# Editing a nanobody against a glyoxalase/fosfomycin resistance/dioxygenase domain-containing protein

Target sequence: MQADVFHLAYPIKDKEDTRLFYRDILGCSVGREAKNWIDFNFFGHQLSFHIRPDAFTGPSVTNDVDGKKVPVRHFGAVLDWQDWHVLRDRLVEFNIEFVIKPYIRFKGETGEQATMFFLDPSGNALEFKSFKDRSQIFAP

Starting nanobody, numbered sequentially along the chain: EVQLVESGGRLVRTGGSLRLSCAASGDLSRVLIYGWFRQAPGKEREVVAEILYKRDSTWHADFVKGRFTISRDNAKNTVYLQMNSLKPEDTAVYYCAATELLKGYSFKRHWGQGTQVTVSS

This is the structural model for those sequences.
């Protein structure tokens, strides 16, 4: 069994800042919305946000990744190689601050992959990855 | 600080056309998005159209799609709203907005003083 569309839900601090970031910066179309929640078509998947500022008052849980503290909870998409670079260039052009700047892991090797990490306006962490050889996405 | 001055609002007949201009000045280095918003009497301000800095990427509200077009001239730091097929429902004060990304992943929106558009029956 294989799902057609992935569904994900996260808290946010402010609906209009979130709309600006996801719709206008990332290029995601808006789905349904109400006073306290908003959905996006997130690279072909359903991303649902609920306004819950109280979700951001506790301590942050992070891992050390490449010398940076990266939130354990993060989400994103695996893009094809060209689309990943298009998105990277767009984010750099808009001066988006990265937690992990765009770079290539395992360059020249079988598992060669691109990655970048950044935060949305609420502090939710996003990671966008791409694999030079897409057969490697699920490789053991 | 970012400063925005709108111009071009006036009285037009139903079916007519009008072009609004928004001149931007000040430190524009962190502006990501320019937009047009409108506010009719007794109603909340609503977004009409937005354009991304240094790109052809635009967004238009459904209620103006096909009639209004946002554009820019980077050499003049000016953003335009071409309004065609105007309806009485388009009567409002139109505001130019510039949105910048601040440290800490927050956005700040700057507003002009507004320009009145009135569409007569």

All structures and binding effects were predictions from computer-generated interfaces, not measurements.

## Trial 1: L32W

Binder L32, in CDR1, rested against target F94 and was enlarged to tryptophan. Predicted binding under L32W was impaired. The variant could not be placed reliably on the target, so its contacts were unknown, though the indole may have been too large for the space beside F94.

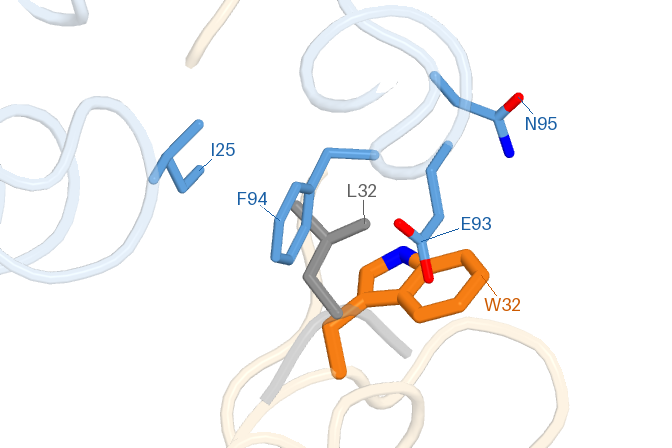
L32W near target I25, E93, F94 and N95, with the old side chain gray, the new one orange and target residues blue. These views use one predicted model apiece and draw its polar contacts as dashes; a bond that most other predictions lack is treated as absent in the text.

## Trial 2: Y53R/D56P

In the binder's CDR2, Y53 only grazed target E93, and D56 had no stable partner. With Y53R/D56P, predicted binding moved in neither direction. Neither new residue engaged the target, which probably explained the indifference. The starting design remained the parent sequence.

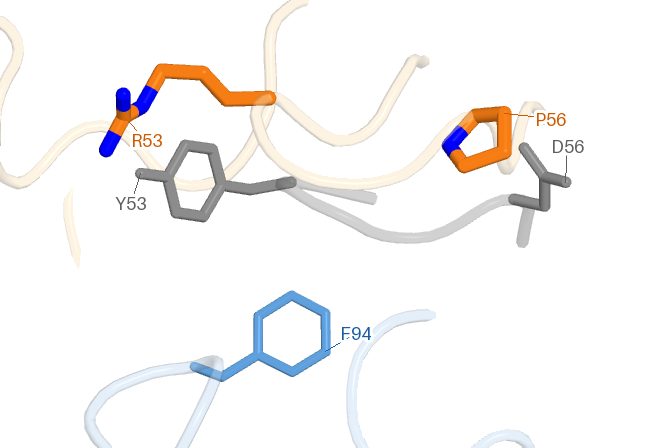
Y53R/D56P near target F94.

## Trial 3: L52F

Binder L52, in CDR2, lay against target D24 and F94 before becoming phenylalanine. The model suggested that L52F left affinity lower than before. No dependable complex emerged, but a rigid ring plausibly fitted this space less well than leucine.

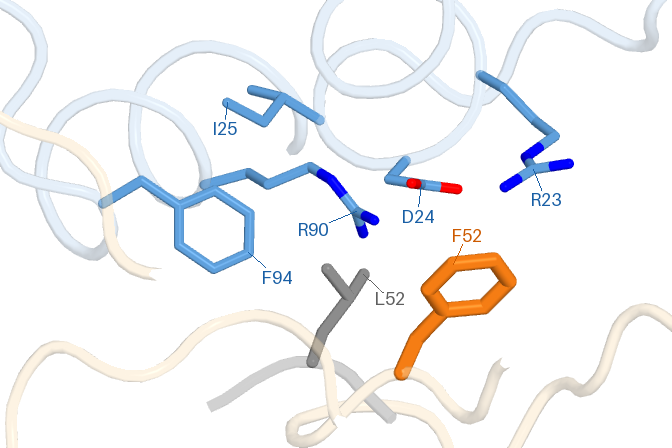
L52F among target R23, D24, I25, R90 and F94.

## Trial 4: F107H

Histidine replaced binder F107, a CDR3 residue nestled among target D17, L20, F21, I25 and P121. Modelled binding was weakened, and the binding geometry was uncertain. Histidine is aromatic but smaller and more polar than phenylalanine, probably a poor trade in such greasy surroundings.

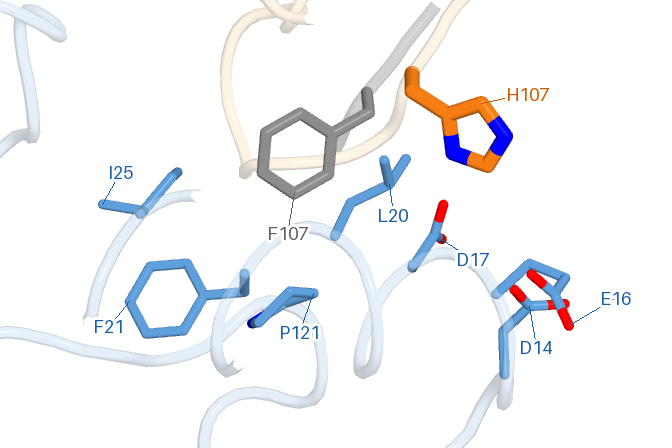
F107H with target D17, L20, F21, I25 and P121.

## Trial 5: S57E

Binder S57, in CDR2, had no lasting contact with the target and was changed to glutamate. The predicted direction for binding was upward. E57 formed a salt bridge with target R90, while binder I33 lost contact with target L20. A longer polar side chain seemed to suit this spot, although the edit could not separate charge from reach. S57E entered the parent sequence.

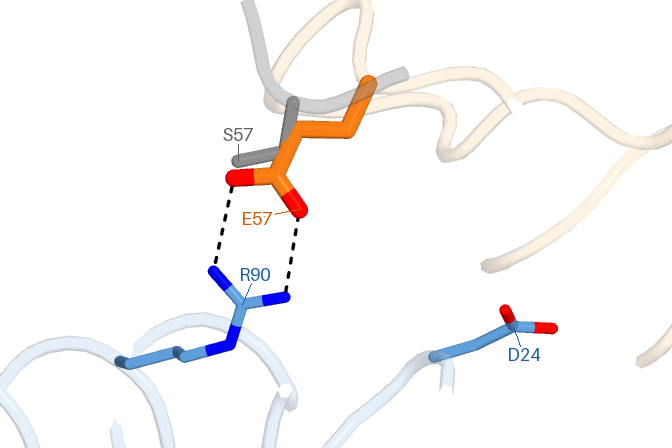
S57E near target D24 and R90.

## Trial 6: E57W

Binder E57, now paired with target R90, was exchanged for tryptophan. The model put affinity far lower than before and gave no trustworthy arrangement of the complex. The edit removed the carboxylate and added a bulky ring system, which may have been hard to accommodate among charged neighbors.

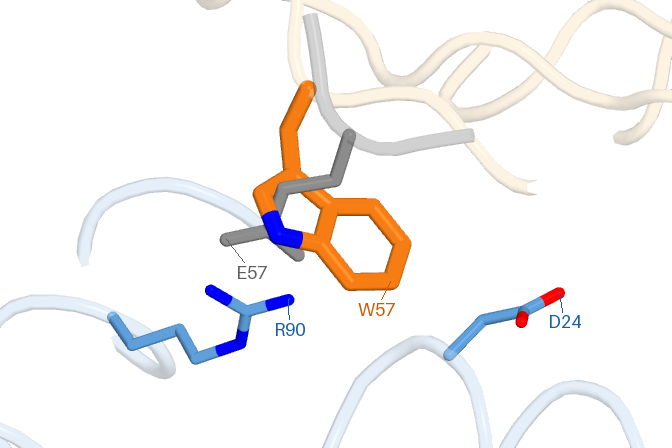
E57W near target D24 and R90.

## Trial 7: K103P/Y105V

In the binder's CDR3, K103 brushed target E97, while Y105 lay against target I96, E97 and L119 and hydrogen-bonded to the E97 backbone. Predicted binding under K103P/Y105V was improved.

P103 still only brushed E97, but V105 met a different patch, target F21, D120 and P121, and the backbone of binder G104 gained a hydrogen bond to E97. Proline restricts a backbone and valine needs less room than tyrosine, so the loop may have settled into a better fit. Neither edit could be credited alone, and both joined the parent sequence.

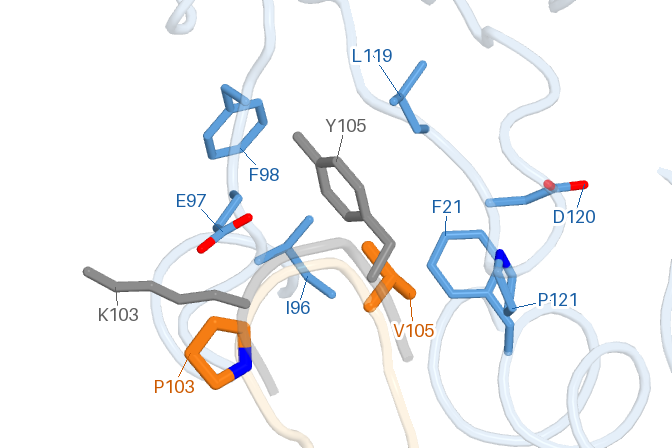
K103P/Y105V with target F21, I96, E97, L119, D120 and P121.

## Trial 8: D56P

Binder D56, still without a regular partner on the target, became proline, this time as a single edit. Computed binding moved upward. P56 made no stable contact either, so the contacts did not explain the gain, though proline may have stiffened CDR2 in a useful shape. In trial 2, Y53R or the different parent sequence could have hidden this benefit. D56P was carried forward.

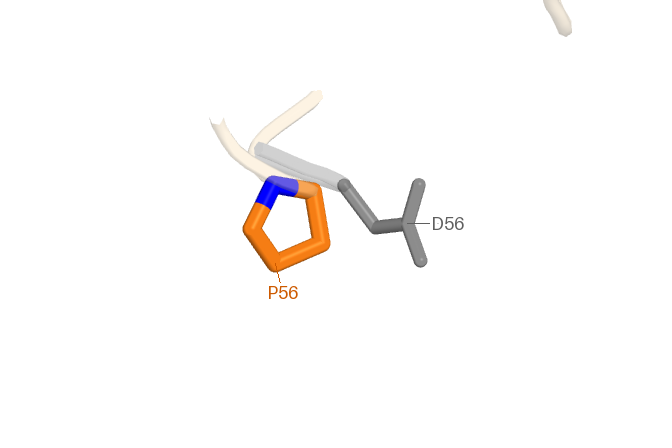
D56P, with no target residue close enough to be drawn.

## Trial 9: F107I

Binder F107, then touching target D17, L20, I25 and P121, was changed to isoleucine. The model suggested that F107I left affinity far lower. I107 retained only D17 and P121. New contacts elsewhere, including a salt bridge from binder R109 to target D17, did not compensate. Hydrophobicity alone was apparently insufficient without the ring's reach and flat shape.

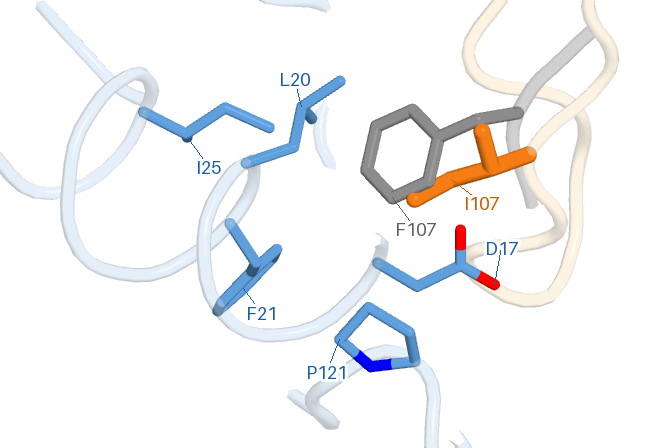
F107I with target D17, L20, F21, I25 and P121.

## Trial 10: R109Q

Binder R109, in CDR3, made glancing contact with target L20 and was replaced by glutamine. Predicted binding was impaired. Q109 had no persistent contact, and binder L52 and R55 lost their packing against target F94 and E93, respectively. The positive charge may have helped near an acidic target helix, but the local contacts offered little explanation.

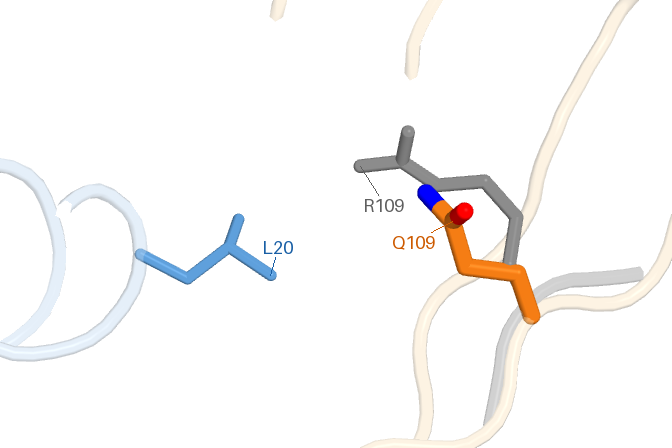
R109Q near target L20.

## Trial 11: E50R/F107V

Binder E50, in CDR2, formed a salt bridge with target R23 while sitting near the like-charged D24. Binder F107 touched target D17, L20, I25 and P121. With E50R/F107V, predicted binding went sharply downward.

R50 paired with D24 but faced the positive R23, exchanging one repulsion for another. V107 reached only D17 and L20, and several surrounding contacts shifted. Losing the ring was a plausible cause, although the effects of the two edits could not be separated.

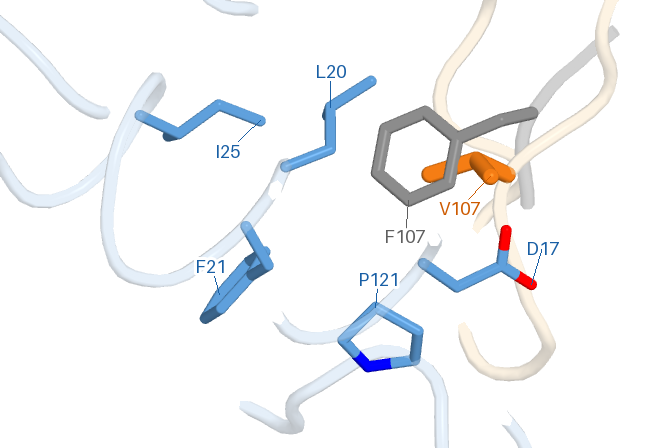
F107V with target D17, L20, F21, I25 and P121.

## Trial 12: F107M

Methionine took the place of binder F107, whose ring spanned target D17, L20, I25 and P121. Modelled affinity ended up far lower than before. M107 touched target D17, L20 and F21 but missed I25 and P121. Even a long nonpolar chain seemed unable to cover the surface as the ring did.

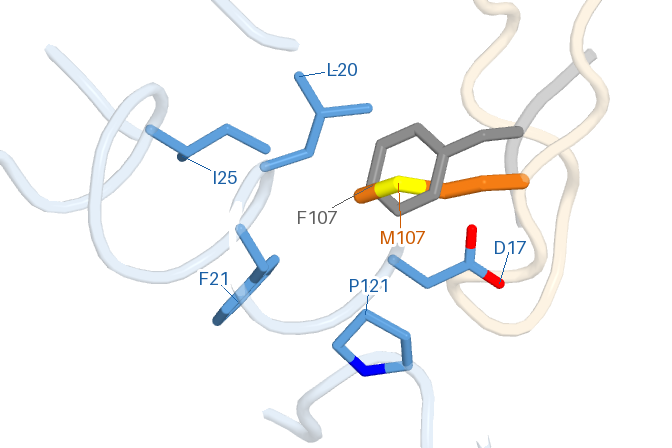
F107M with target D17, L20, F21, I25 and P121.

## Trial 13: I33N

Binder I33, in CDR1, leaned against target D24 and was changed to asparagine. Predicted binding under I33N was improved.

N33 hydrogen-bonded to D24, probably suiting the carboxylate better than a hydrocarbon had. Other binder residues adjusted too. L32 gained contact with target L20 and D24, L52 traded target F94 for D24, and E50 no longer sat close to D24's negative charge, although R55 lost its packing against target E93. I33N joined the parent sequence.

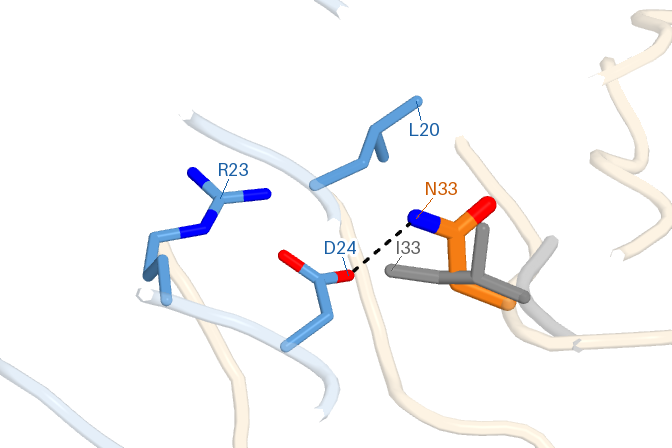
I33N near target L20, R23 and D24.

## Trial 14: E57F

Phenylalanine replaced binder E57, the salt-bridge partner of target R90. The predicted direction for binding was steeply downward. F57 found no stable partner. Binder R55 also lost its salt bridge to target E93 and its contact with F94, and binder W59 parted from target D24. As with tryptophan, aromatic bulk seemed unsuitable here, perhaps because it disturbed the rest of CDR2.

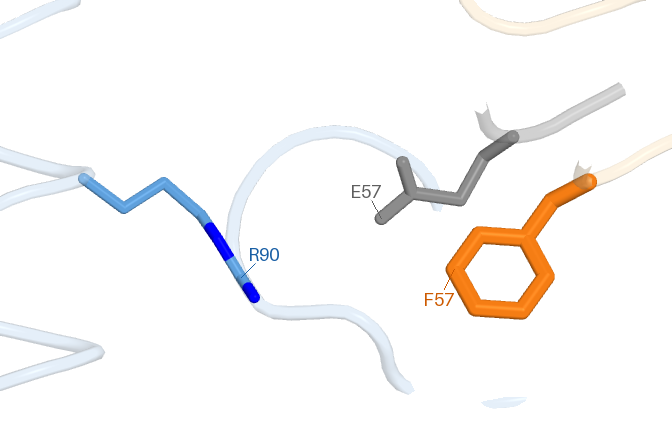
E57F near target R90.

## Trial 15: F107R

Binder F107, now contacting target D17, L20, F21, I25 and P121, became arginine. The model suggested that F107R left affinity much lower. R107 formed salt bridges with target D14 and D17 and lay along E16 and L20, but gave up F21, I25 and P121. Ion pairs compete with water, and these probably could not repay the lost hydrophobic burial.

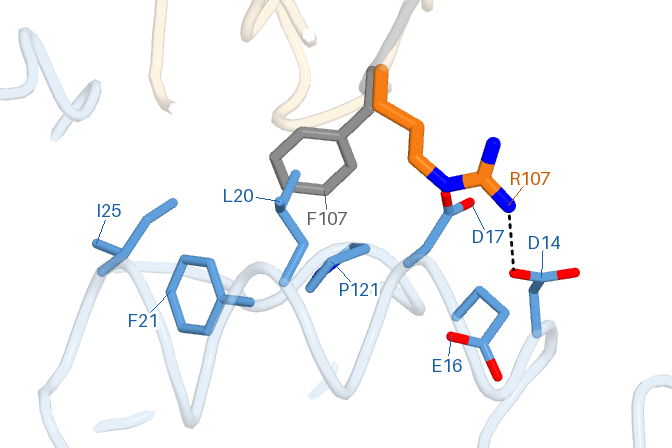
F107R with target D14, E16, D17, L20, F21, I25 and P121.

## Trial 16: L32K/N33H

In the binder's CDR1, L32 touched target L20, D24, I25 and F94, and N33 hydrogen-bonded to D24. Predicted binding under L32K/N33H was severely impaired. K32 kept only F94, while H33 rested on L20 without the hydrogen bond. Binder L101 also lost I25 and F94. Either the charge in a nonpolar cluster or the missing hydrogen bond could have contributed.

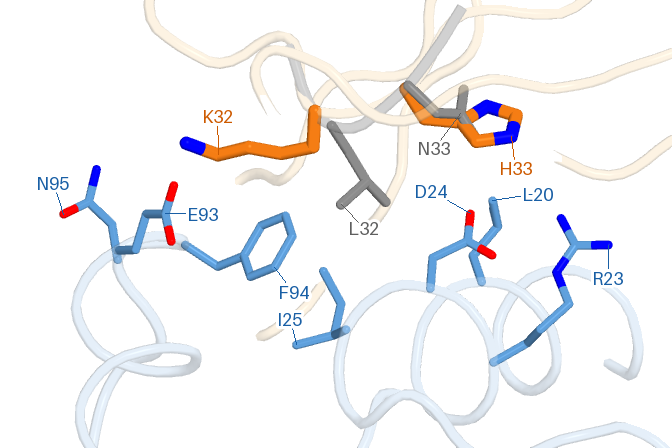
L32K/N33H with target L20, D24, I25 and F94.

## Trial 17: W59I/L101F

Binder W59, in CDR2, covered target R23 and D24, while binder L101, in CDR3, met target I25 and F94. With W59I/L101F, computed binding fell steeply.

I59 kept only R23, whereas F101 added target I96. Binder K54 gained a salt bridge to target E93, but binder R55 lost its own, along with its packing against target R90 and F94. The smaller residue at 59 or the larger one at 101 may have shifted CDR2.

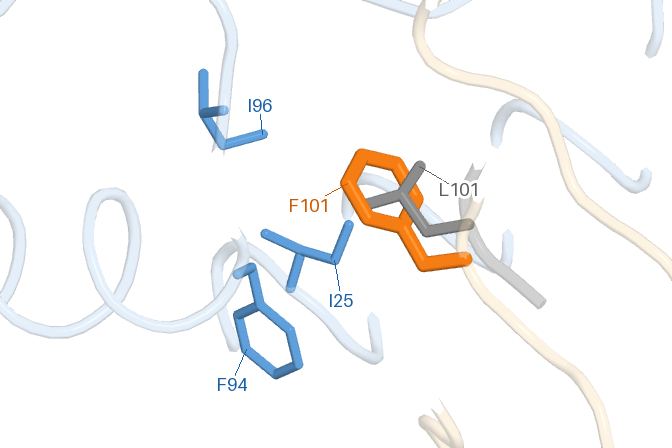
L101F with target I25, F94 and I96.

## Trial 18: E57Q

Binder E57, salt-bridged to target R90, was changed to glutamine, which is similar in size but neutral. The model left affinity about where it was.

Q57 made no stable contact, and binder R55 and L101 lost touch with target F94. The salt bridge therefore looked dispensable, and the aromatic failures at 57 more likely reflected bulk or lost polarity than lost charge. The parent sequence kept E57.

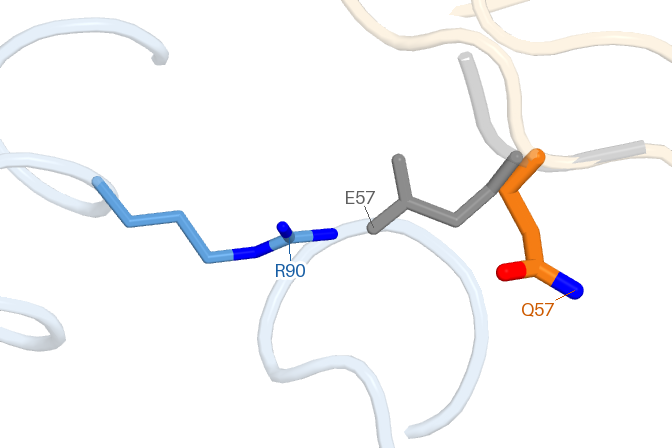
E57Q near target R90.

## The design carrying I33N/D56P/S57E/K103P/Y105V

The best design was the last parent sequence: EVQLVESGGRLVRTGGSLRLSCAASGDLSRVLNYGWFRQAPGKEREVVAEILYKRPETWHADFVKGRFTISRDNAKNTVYLQMNSLKPEDTAVYYCAATELLPGVSFKRHWGQGTQVTVSS

It was predicted to bind far better than the starting nanobody, and its interface was modelled with confidence.

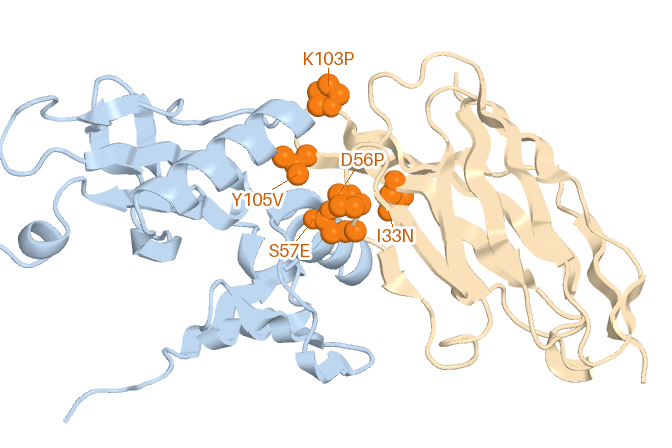
The final complex, with the target pale blue, the binder pale orange and side chains that differ from the start as orange spheres.

## What the target wanted from a binder

Most clearly, the predictions favored phenylalanine at binder position 107, against target L20, F21, I25 and P121. Histidine, isoleucine, methionine and arginine all fell short there. Binder L32 and L101 covered the nonpolar surface around target I25 and F94, and leucine was preferred to the aromatics tried at binder positions 32 and 52.

Near the target's charged helical residues, the predictions favored polar partners: asparagine at binder position 33 to hydrogen-bond with target D24, and glutamate or glutamine at 57 near target R90. The best design also retained binder R109, E50 and W59, the last two against target R23, and paired binder R55 with target E93. Loop shape appeared to matter as well, given the predicted gains from binder P56 and from P103 with V105.

The predictions argued against aromatic bulk at binder positions 32, 52 and 57, and against trading a well-fitted hydrophobic ring for extra salt bridges.